Mutating a nanobody against an ApaG domain

The target is an ApaG domain from Akkermansiaceae: MSTKSHSLPVYAPLEMRLVMSGVQAIRRPRPIYRTLFRISICNNGAHPVRLLGRKWTLRERNGNTRIIEASKVFNDYPTLAPGAVFSCSGCHEFDSPPVSMELRLFGNDELGTPFISSPLHFPRSCFQS

The starting nanobody, numbered sequentially along its chain: QVQLQESGGGLVQAGGSLRLSCAASGSISDLLYVGWYRQAPGKQRELVAHSLGNVVIDYADSVKGRFTISRDNAKNTVYLQMNSLKPEDTAVYYCNAEFIYGGSDSTEYWGQGTQVTVSS

Structure prediction before any mutation:
């Protein structure tokens, strides 16, 4: 299994949706910005798939960009039957106001063929304060 | 590692009130998400109310205006206040909580459930 997922074929039937989100400024006198989110993941395909990992691309006002690529999807390896939904919550912390967040998931199809999802782009409105 | 235990269920007449408690075995300061779900016999489990941090709270249409989610960090407990109860609210109620797990992820926990029975 590749530790880098950018060359994998896209599994288009994997649909991600942002269910809830919010941003908190915490810790004074220098604020830390925490983005909270809940995401639903649906397999709209005809066959089960197993999710194995995630890739976050995060940008913030100070120009910093972070790429986080790791195994597990919200501390689990879910298998999604056709039509199944997996919901999960998380957060990211930033040293300056966040400006974009993008999530991709990677996994294997029913034949064991590796894939990556289409991206979930958080709407710009999620980051307005 | 965290255990959740619901309590406060019971038998109540229509129009009555109950407060469900979901006690955590540890601090809820890292509580990211809490959801209250219910399951009536022969039906799928359904969402009743949920919250994400202190920033977003949402309710199922069937309970809006009658139910209120809240928490008490000192007691490590989440609550569901249920007013104006109806027979169709009869179900086993479960709390679901997700705690911050390093970086972007959370760890999910479920309670064992508490029975609510509303008689007419």
């Amino acid at each position: 299994m590749s530790t880098k997922s950018h060359s994998l074929p896209v599994y288009a039937p994997l649909e991600m949706r942002l269910v809830m989100s919010g941003v908190q400024a915490i810790r004074r006198p220098r604020p830390i910005y925490r983005t909270l989110f809940r995401i639903s993941i649906c397999n709209n395909g005809a066959h089960p798939v197993r999710l194995l990992g995630r890739k976050w691309t995060l940008r913030e006002r100070n120009g910093n960009t972070r790429i986080i690529e790791a195994s597990k999807v919200f501390n689990d390896y879910p298998t999604l039957a056709p039509g199944a939904v997996f919901s999960c919550s998380g957060c990211h912390e930033f040293d300056s106001p966040p400006v974009s967040m993008e999530l991709r998931l990677f996994g294997n199809d029913e034949l064991g063929t590796p894939f990556i999802s289409s991206p979930l782009h958080f709407p710009r409105s999620c980051f307005q304060s | 590692q965290v255990q959740l235990q619901e309590s406060g269920g019971g038998l109540v007449q229509a129009g009555g009130s109950l407060r469900l408690s979901c006690a955590a075995s540890g601090s809820i300061s890292d509580l990211l998400y809490v959801g209250w779900y219910r399951q009536a016999p022969g039906k799928q489990r359904e969402l009743v109310a949920h919250s994400l941090g202190n920033v977003v709270i949402d309710y199922a249409d069937s309970v809006k205006g009658r139910f209120t989610i809240s928490r008490d960090n000192a007691k490590n407990t989440v609550y569901l206040q249920m007013n104006s109860l109806k027979p169709e609210d009869t179900a086993v109620y479960y709390c679901n909580a997700e705690f911050i797990y390093g970086g972007s992820d959370s760890t999910e926990y479920w309670g064992q459930g508490t029975q609510v029975t509303v008689s007419s």

All structures and binding effects described here are computed predictions, and none has been measured.

Do p.Leu52Ile, p.Val56Ile and p.Tyr101Leu together strengthen how the binder holds onto the target?

Result: No, predicted binding stays roughly where it was, and the starting design is kept. In the binder's CDR2 loop, Ile52 still lies against target Met20, Leu36 and Phe37, trading Ser21 for Arg38. Binder positions 56 and 101 keep their respective target partners, Met20 and Asn75. The new hydrophobic side chains seem to do much the same job as the old ones.

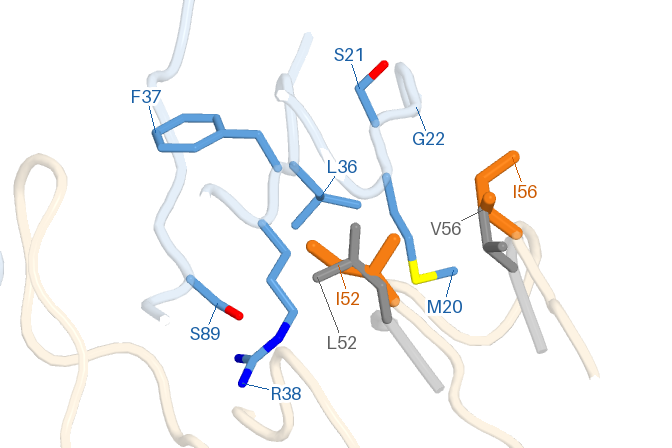
p.Leu52Ile and p.Val56Ile near target Met20, Leu36 and Phe37, with old side chains gray, new ones orange and target residues blue. Each close-up shows one of several predicted models, with close polar atoms joined by dashes; only those that persist from model to model count as bonds in the text.

So if I introduce p.Asp105His, does binding go down?

Result: No, it holds steady in the prediction, and the mutation is not adopted. Asp105, in the binder's CDR3 loop, forms a salt bridge with target Arg54 and touches Phe74. Histidine instead rests against Arg54 and hydrogen bonds to it, which apparently makes up for the lost charge pair.

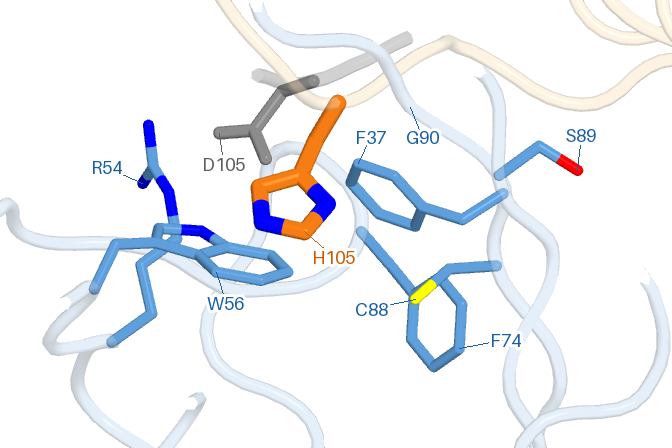
p.Asp105His with target Arg54 and Phe74.

Claim: the variant with p.Tyr33Asn, p.Glu98Phe and p.Ser106Thr and the best design so far bind about equally. True or false?

Result: False; the variant is predicted to bind far worse and is dropped. Beforehand, binder Tyr33 leans on target Arg38, binder Glu98 forms a salt bridge with that arginine, and both Glu98 and binder Ser106 hydrogen bond to target Ser89. Phenylalanine cannot replace glutamate's polar bonds, but the variant cannot be placed reliably and no single mutation can be blamed.

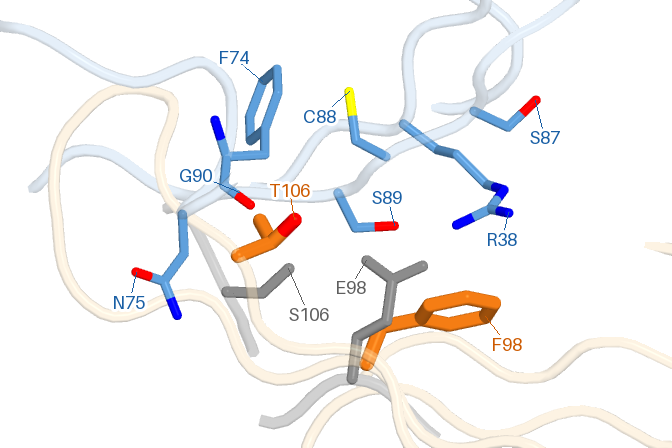
p.Glu98Phe and p.Ser106Thr laid onto the earlier design's pose, near target Arg38 and Ser89.

Would p.Leu52Pro hurt the binder's grip on the target?

Result: Yes, it is expected to weaken binding greatly, so leucine stays. Binder Leu52 covers a largely hydrophobic patch of target Met20, Ser21, Leu36 and Phe37, and the variant has no dependable pose. Proline reaches less far and constrains the backbone, so it may both uncover the patch and distort CDR2.

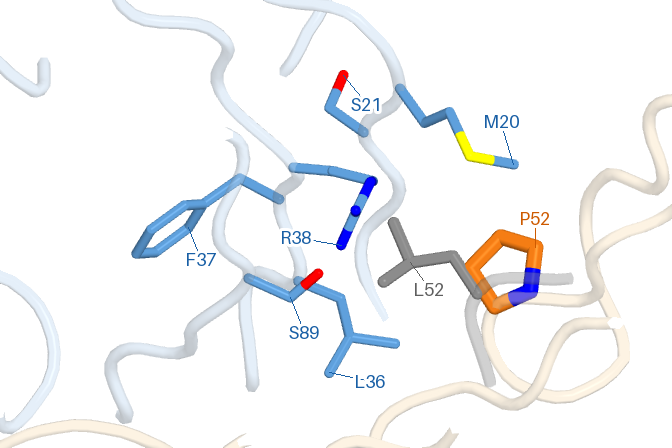
p.Leu52Pro laid onto the earlier design's pose, beside target Met20, Leu36 and Phe37.

Does p.Tyr101His sacrifice binding strength?

Result: No, modelled strength is preserved, though with no gain to carry forward. Binder Tyr101 touches target Asn75, while histidine finds no lasting partner. Binder Thr107 picks up a hydrogen bond to Asn75, which may compensate.

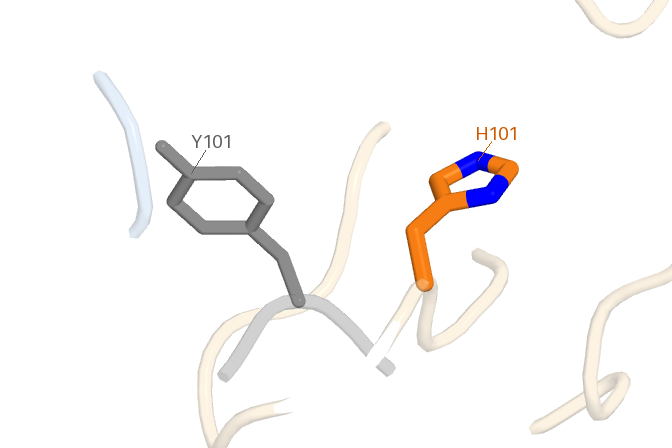
p.Tyr101His, with the old binder laid onto the new pose and no target residue close enough to draw.

Is p.His50Ile a neutral change as far as binding goes?

Result: No, it is predicted to be highly detrimental and is rejected. Binder His50, in CDR2, sits against target Met20, and with isoleucine no clear binding arrangement emerges. A hydrophobic side chain would normally suit methionine, so histidine's flat shape or polarity may matter in a way this contact does not reveal.

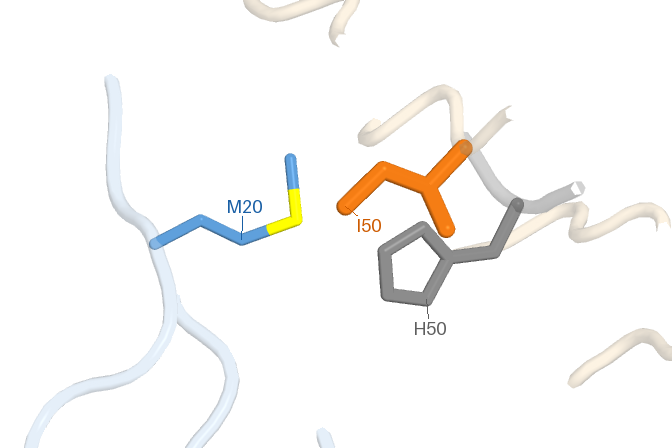
p.His50Ile next to target Met20.

Does p.Ile100Met strengthen the binder's hold?

Result: No, computed binding stays about level, and isoleucine remains. Binder Ile100 rests on target Cys91, whereas the more flexible methionine settles on nothing. Elsewhere, binder Val55 gains contact with target Gly22. This particular contact with Cys91 appears dispensable.

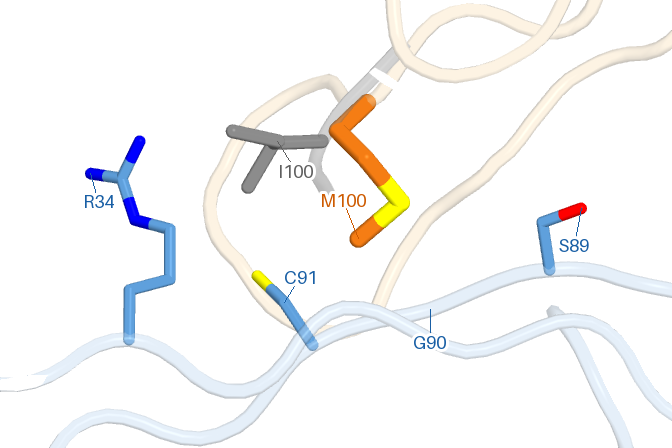
p.Ile100Met near target Arg34, Gly90 and Cys91.

So if I introduce p.Tyr33Trp, does binding go down?

Result: Yes, predicted binding drops sharply, and tyrosine is retained. At this CDR1 position, tryptophan lies against target Arg38 as tyrosine does, and binder Val55 even adds contact with target Gly22. The contacts do not explain the loss.

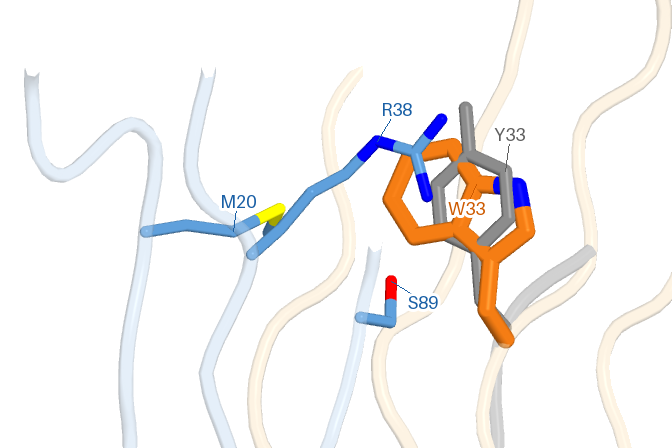
p.Tyr33Trp with target Met20, Arg38 and Ser89.

Claim: the variant with p.Leu32Gln, p.Leu52Trp and p.Asp105Tyr binds about as well as the best design so far. True or false?

Result: False; it binds far worse in the prediction and is discarded. Binder Leu32 normally nestles against target Leu36, Ser89 and Gly90. The variant makes that side chain polar, puts a bulky ring at the target's Met20 patch and removes the charge paired with target Arg54. Any of these could hurt, and there is no trustworthy pose to help separate them.

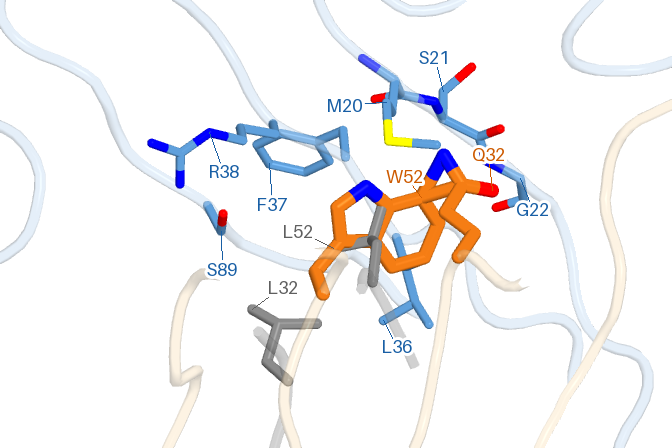
p.Leu52Trp and p.Leu32Gln near target Met20, Leu36 and Ser89.

Would p.Asp105Asn hurt the binder's grip?

Result: No, binding is expected to hold steady, leaving the starting design in place. Asparagine keeps the contact with target Phe74 and replaces the salt bridge to Arg54 with a hydrogen bond. As with histidine, a polar link seems sufficient without a negative charge.

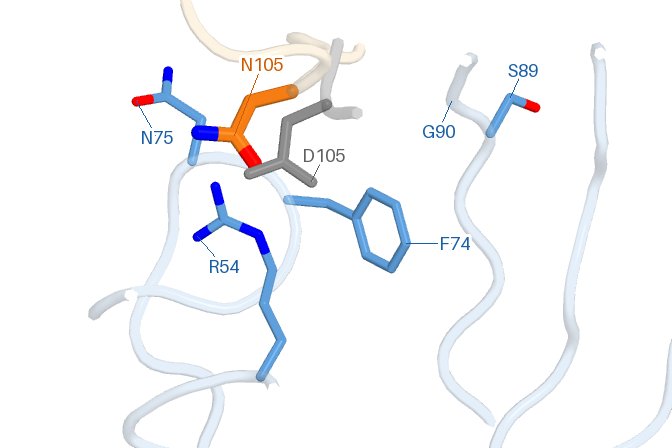
p.Asp105Asn beside target Arg54 and Phe74.

Does p.Ser104Gly sacrifice binding strength?

Result: No, predicted strength improves, and this becomes the best design so far. Binder Ser104 shares a backbone hydrogen bond with target Cys91 and touches His92, while glycine only grazes that area. However, the backbones of binder Gly102 and Gly103 now hydrogen bond to target Arg54, and binder Tyr101 bonds to target Asn75. The gain probably comes from this resettling of CDR3.

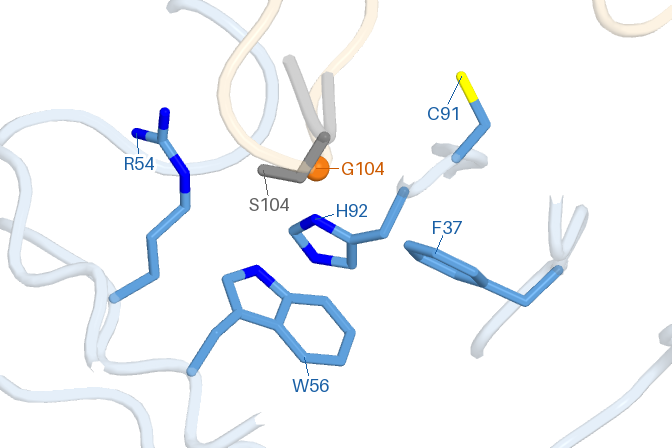
p.Ser104Gly with target Arg54, Cys91 and His92.

Is adding p.Gly103Glu a neutral change for binding?

Result: No, it is computed to be beneficial, and it joins p.Ser104Gly in the best design so far. Binder Glu103 keeps the backbone bond to target Arg54 and now reaches Ile68, although binder Gly102 loses its own bond to Arg54. No new salt bridge appears, so the benefit may come from the added packing.

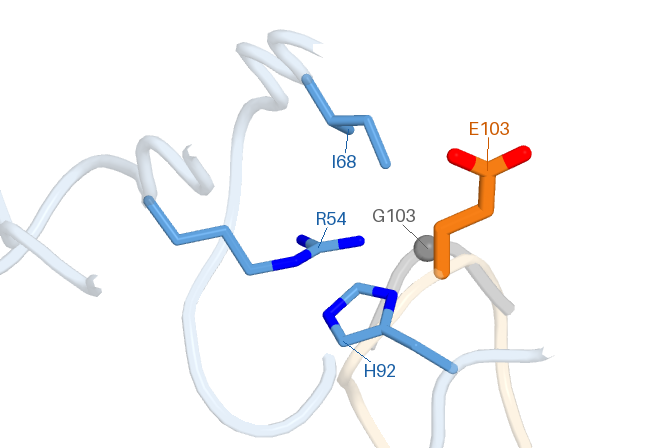
p.Gly103Glu near target Arg54, Ile68 and His92.

Do p.Val56Gly, p.Glu98Ala and p.Ser106Ala together strengthen the binder's hold?

Result: Yes, they strengthen predicted binding, and all three are carried forward. Binder Gly56 only brushes target Met20, and binder Ala98 gives up the salt bridge to target Arg38, the hydrogen bonds to Ser89 and the contact with Phe74. Binder Ala106 keeps its backbone pairing with target Ser89 and fits against that residue.

Around them, binder Tyr33 and Asn96 gain hydrogen bonds to target Arg38, and binder Asn54 meets target Gln24. Binder Tyr101 leaves target Asn75, while binder Glu103 leaves target Arg54 and Ile68 and in this design pairs with Arg66. Smaller side chains may let the surfaces settle into a better fit, but the credit belongs to the set.

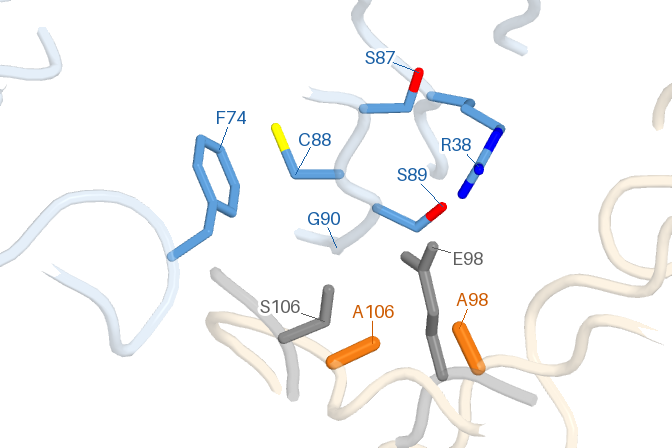
p.Ser106Ala and p.Glu98Ala near target Arg38, Phe74 and Ser89.

So if I introduce p.Leu52Val, p.Glu103Asp and p.Gly104Asn, does binding go down?

Result: Yes, it drops in the prediction, and the variant is set aside. Binder Val52 stays on the hydrophobic patch but loses target Ser21, and the shorter Asp103 loses the salt bridge to target Arg66. Binder Asn104 retains the backbone bond to target Cys91 that Gly104 now makes, and adds contact with target His92.

Elsewhere, binder Asp30 gains a salt bridge to target Arg34, while binder Asn54, Val55 and Asn96 lose contacts. Reduced reach at positions 52 and 103 is a plausible cause, though neither change is tested alone.

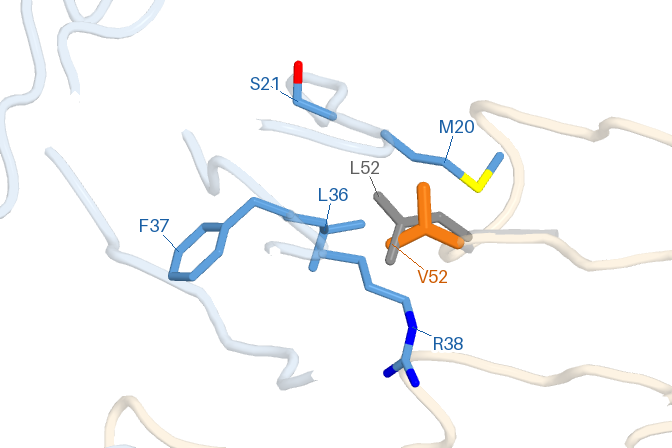
p.Leu52Val with target Met20, Ser21, Leu36 and Phe37.

Claim: the variant with p.Ser51Val, p.Leu52Pro and p.Gly102Lys and the best design so far bind about equally. True or false?

Result: False; modelled binding is far worse, and none of them is kept. Binder Pro52 touches only Met20 of the target patch, and binder Val51 has no stable partner. Binder Lys102 loses glycine's backbone bond to target Arg34, and CDR2 lets go of target Gln24. Proline is the likeliest culprit, given how poorly it fares alone, but the others may contribute.

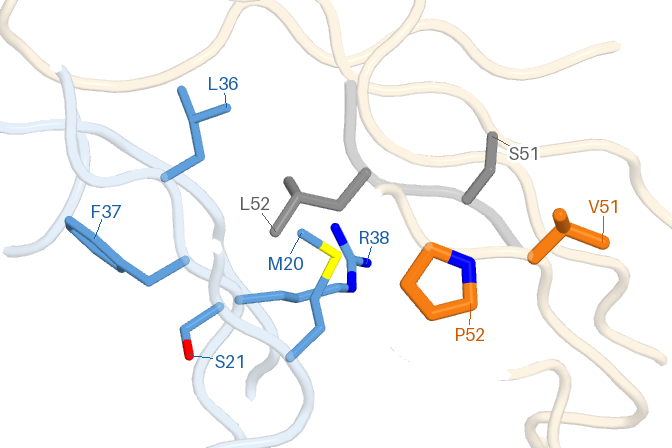
p.Leu52Pro and p.Ser51Val beside target Met20, Leu36 and Phe37.

Would p.Ser51Arg hurt the binder's grip?

Result: No, predicted binding holds steady, and serine stays. Binder Ser51 only skims target Met20, and arginine makes no consistent contact, which probably explains why so large a change is tolerated. Binder Asn54 loses target Gln24, while the backbone of binder Asp105 gains a bond to target Asn75.

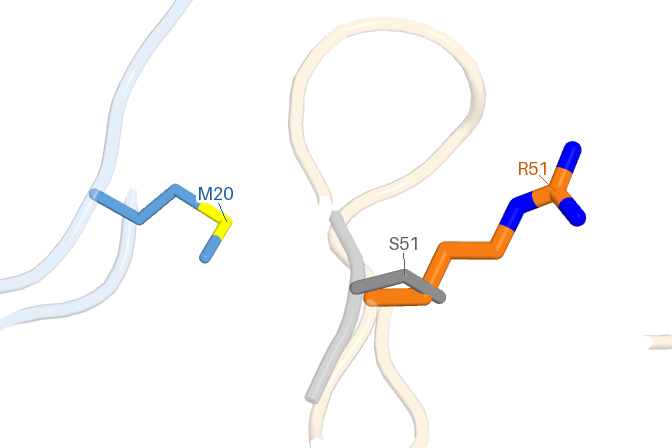
p.Ser51Arg near target Met20.

Does p.Gly104Tyr sacrifice binding strength?

Result: No, computed strength is preserved, and the best design so far is unchanged. Tyrosine keeps the backbone bond to target Cys91 and adds packing against Ile68 and His92. That may be offset as binder Val55 leaves target Gln24 and binder Asn96 loses its bond to target Arg38. Glycine's small size does not appear essential here.

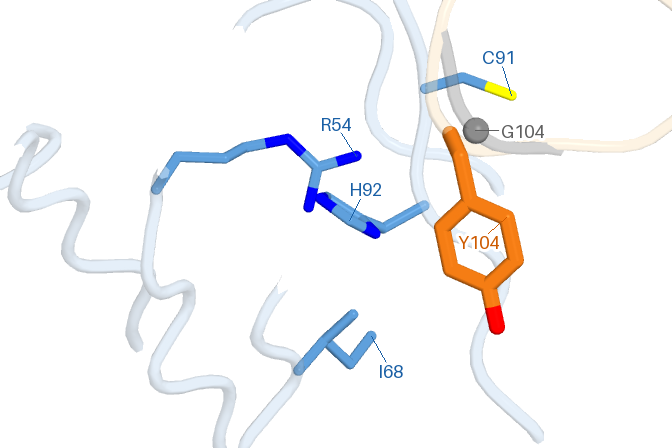
p.Gly104Tyr with target Ile68, Cys91 and His92.

Is p.Tyr33Arg a neutral change as far as binding goes?

Result: No, it is predicted to be severely detrimental and is rejected. Binder Tyr33 both lies against target Arg38 and hydrogen bonds to it. Arginine does neither and merely grazes target Ser89, while binder Asn96 also loses its bond to Arg38. Repulsion between the positive charges may contribute, but tryptophan's poor showing suggests a more specific preference for tyrosine.

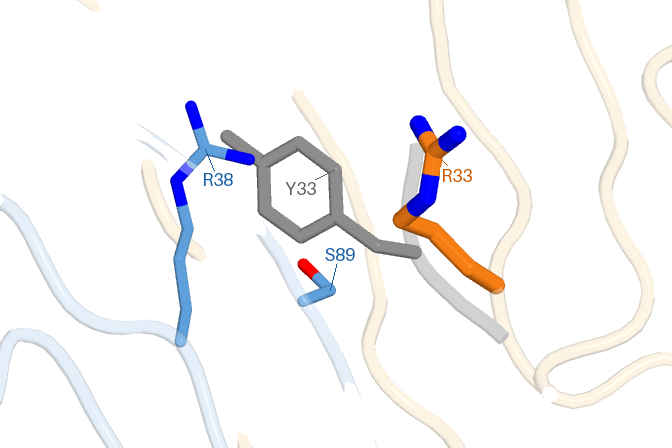
p.Tyr33Arg beside target Arg38 and Ser89.

The best design overall carries p.Val56Gly, p.Glu98Ala, p.Gly103Glu, p.Ser104Gly and p.Ser106Ala. It is predicted to bind far better than the starting nanobody, with a confidently modelled interface.

Its sequence: QVQLQESGGGLVQAGGSLRLSCAASGSISDLLYVGWYRQAPGKQRELVAHSLGNVGIDYADSVKGRFTISRDNAKNTVYLQMNSLKPEDTAVYYCNAAFIYGEGDATEYWGQGTQVTVSS

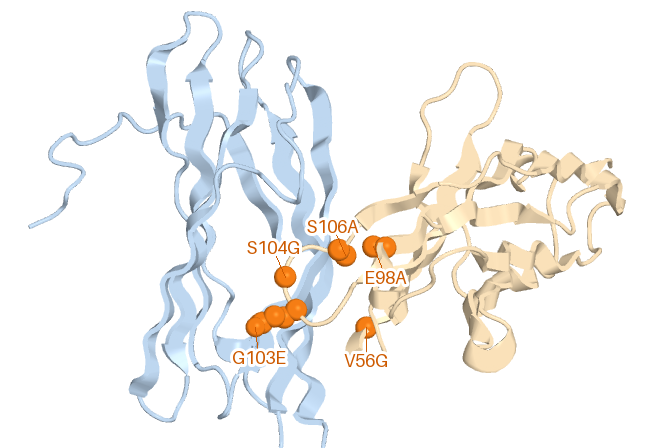
The whole final complex, with the target pale blue, the binder pale orange and side chains that differ from the start as orange spheres.

Against this target, the predictions favor hydrophobic cover for the strands around Met20, Leu36 and Phe37. Binder Leu32 and Leu52 supply it, with His50 also on Met20, and isoleucine appears acceptable at 52. Target Arg38 is best met by tyrosine at binder position 33, supported in the final design by a hydrogen bond from binder Asn96 and a salt bridge from Glu108.

In CDR3, they favor backbone pairing of binder positions 104 and 106 with target Cys91 and Ser89, with glycine or tyrosine at 104. They also favor glutamate at binder 103, within reach of target Arg66, and a polar partner for target Arg54 at binder 105, whether aspartate, asparagine or histidine. Small residues at binder 56, 98 and 106 help as a group, while 51, 100 and 101 tolerate the single substitutions tried.

The binder changes to avoid, on these predictions, are proline at 52, isoleucine at 50, and tryptophan or arginine at 33.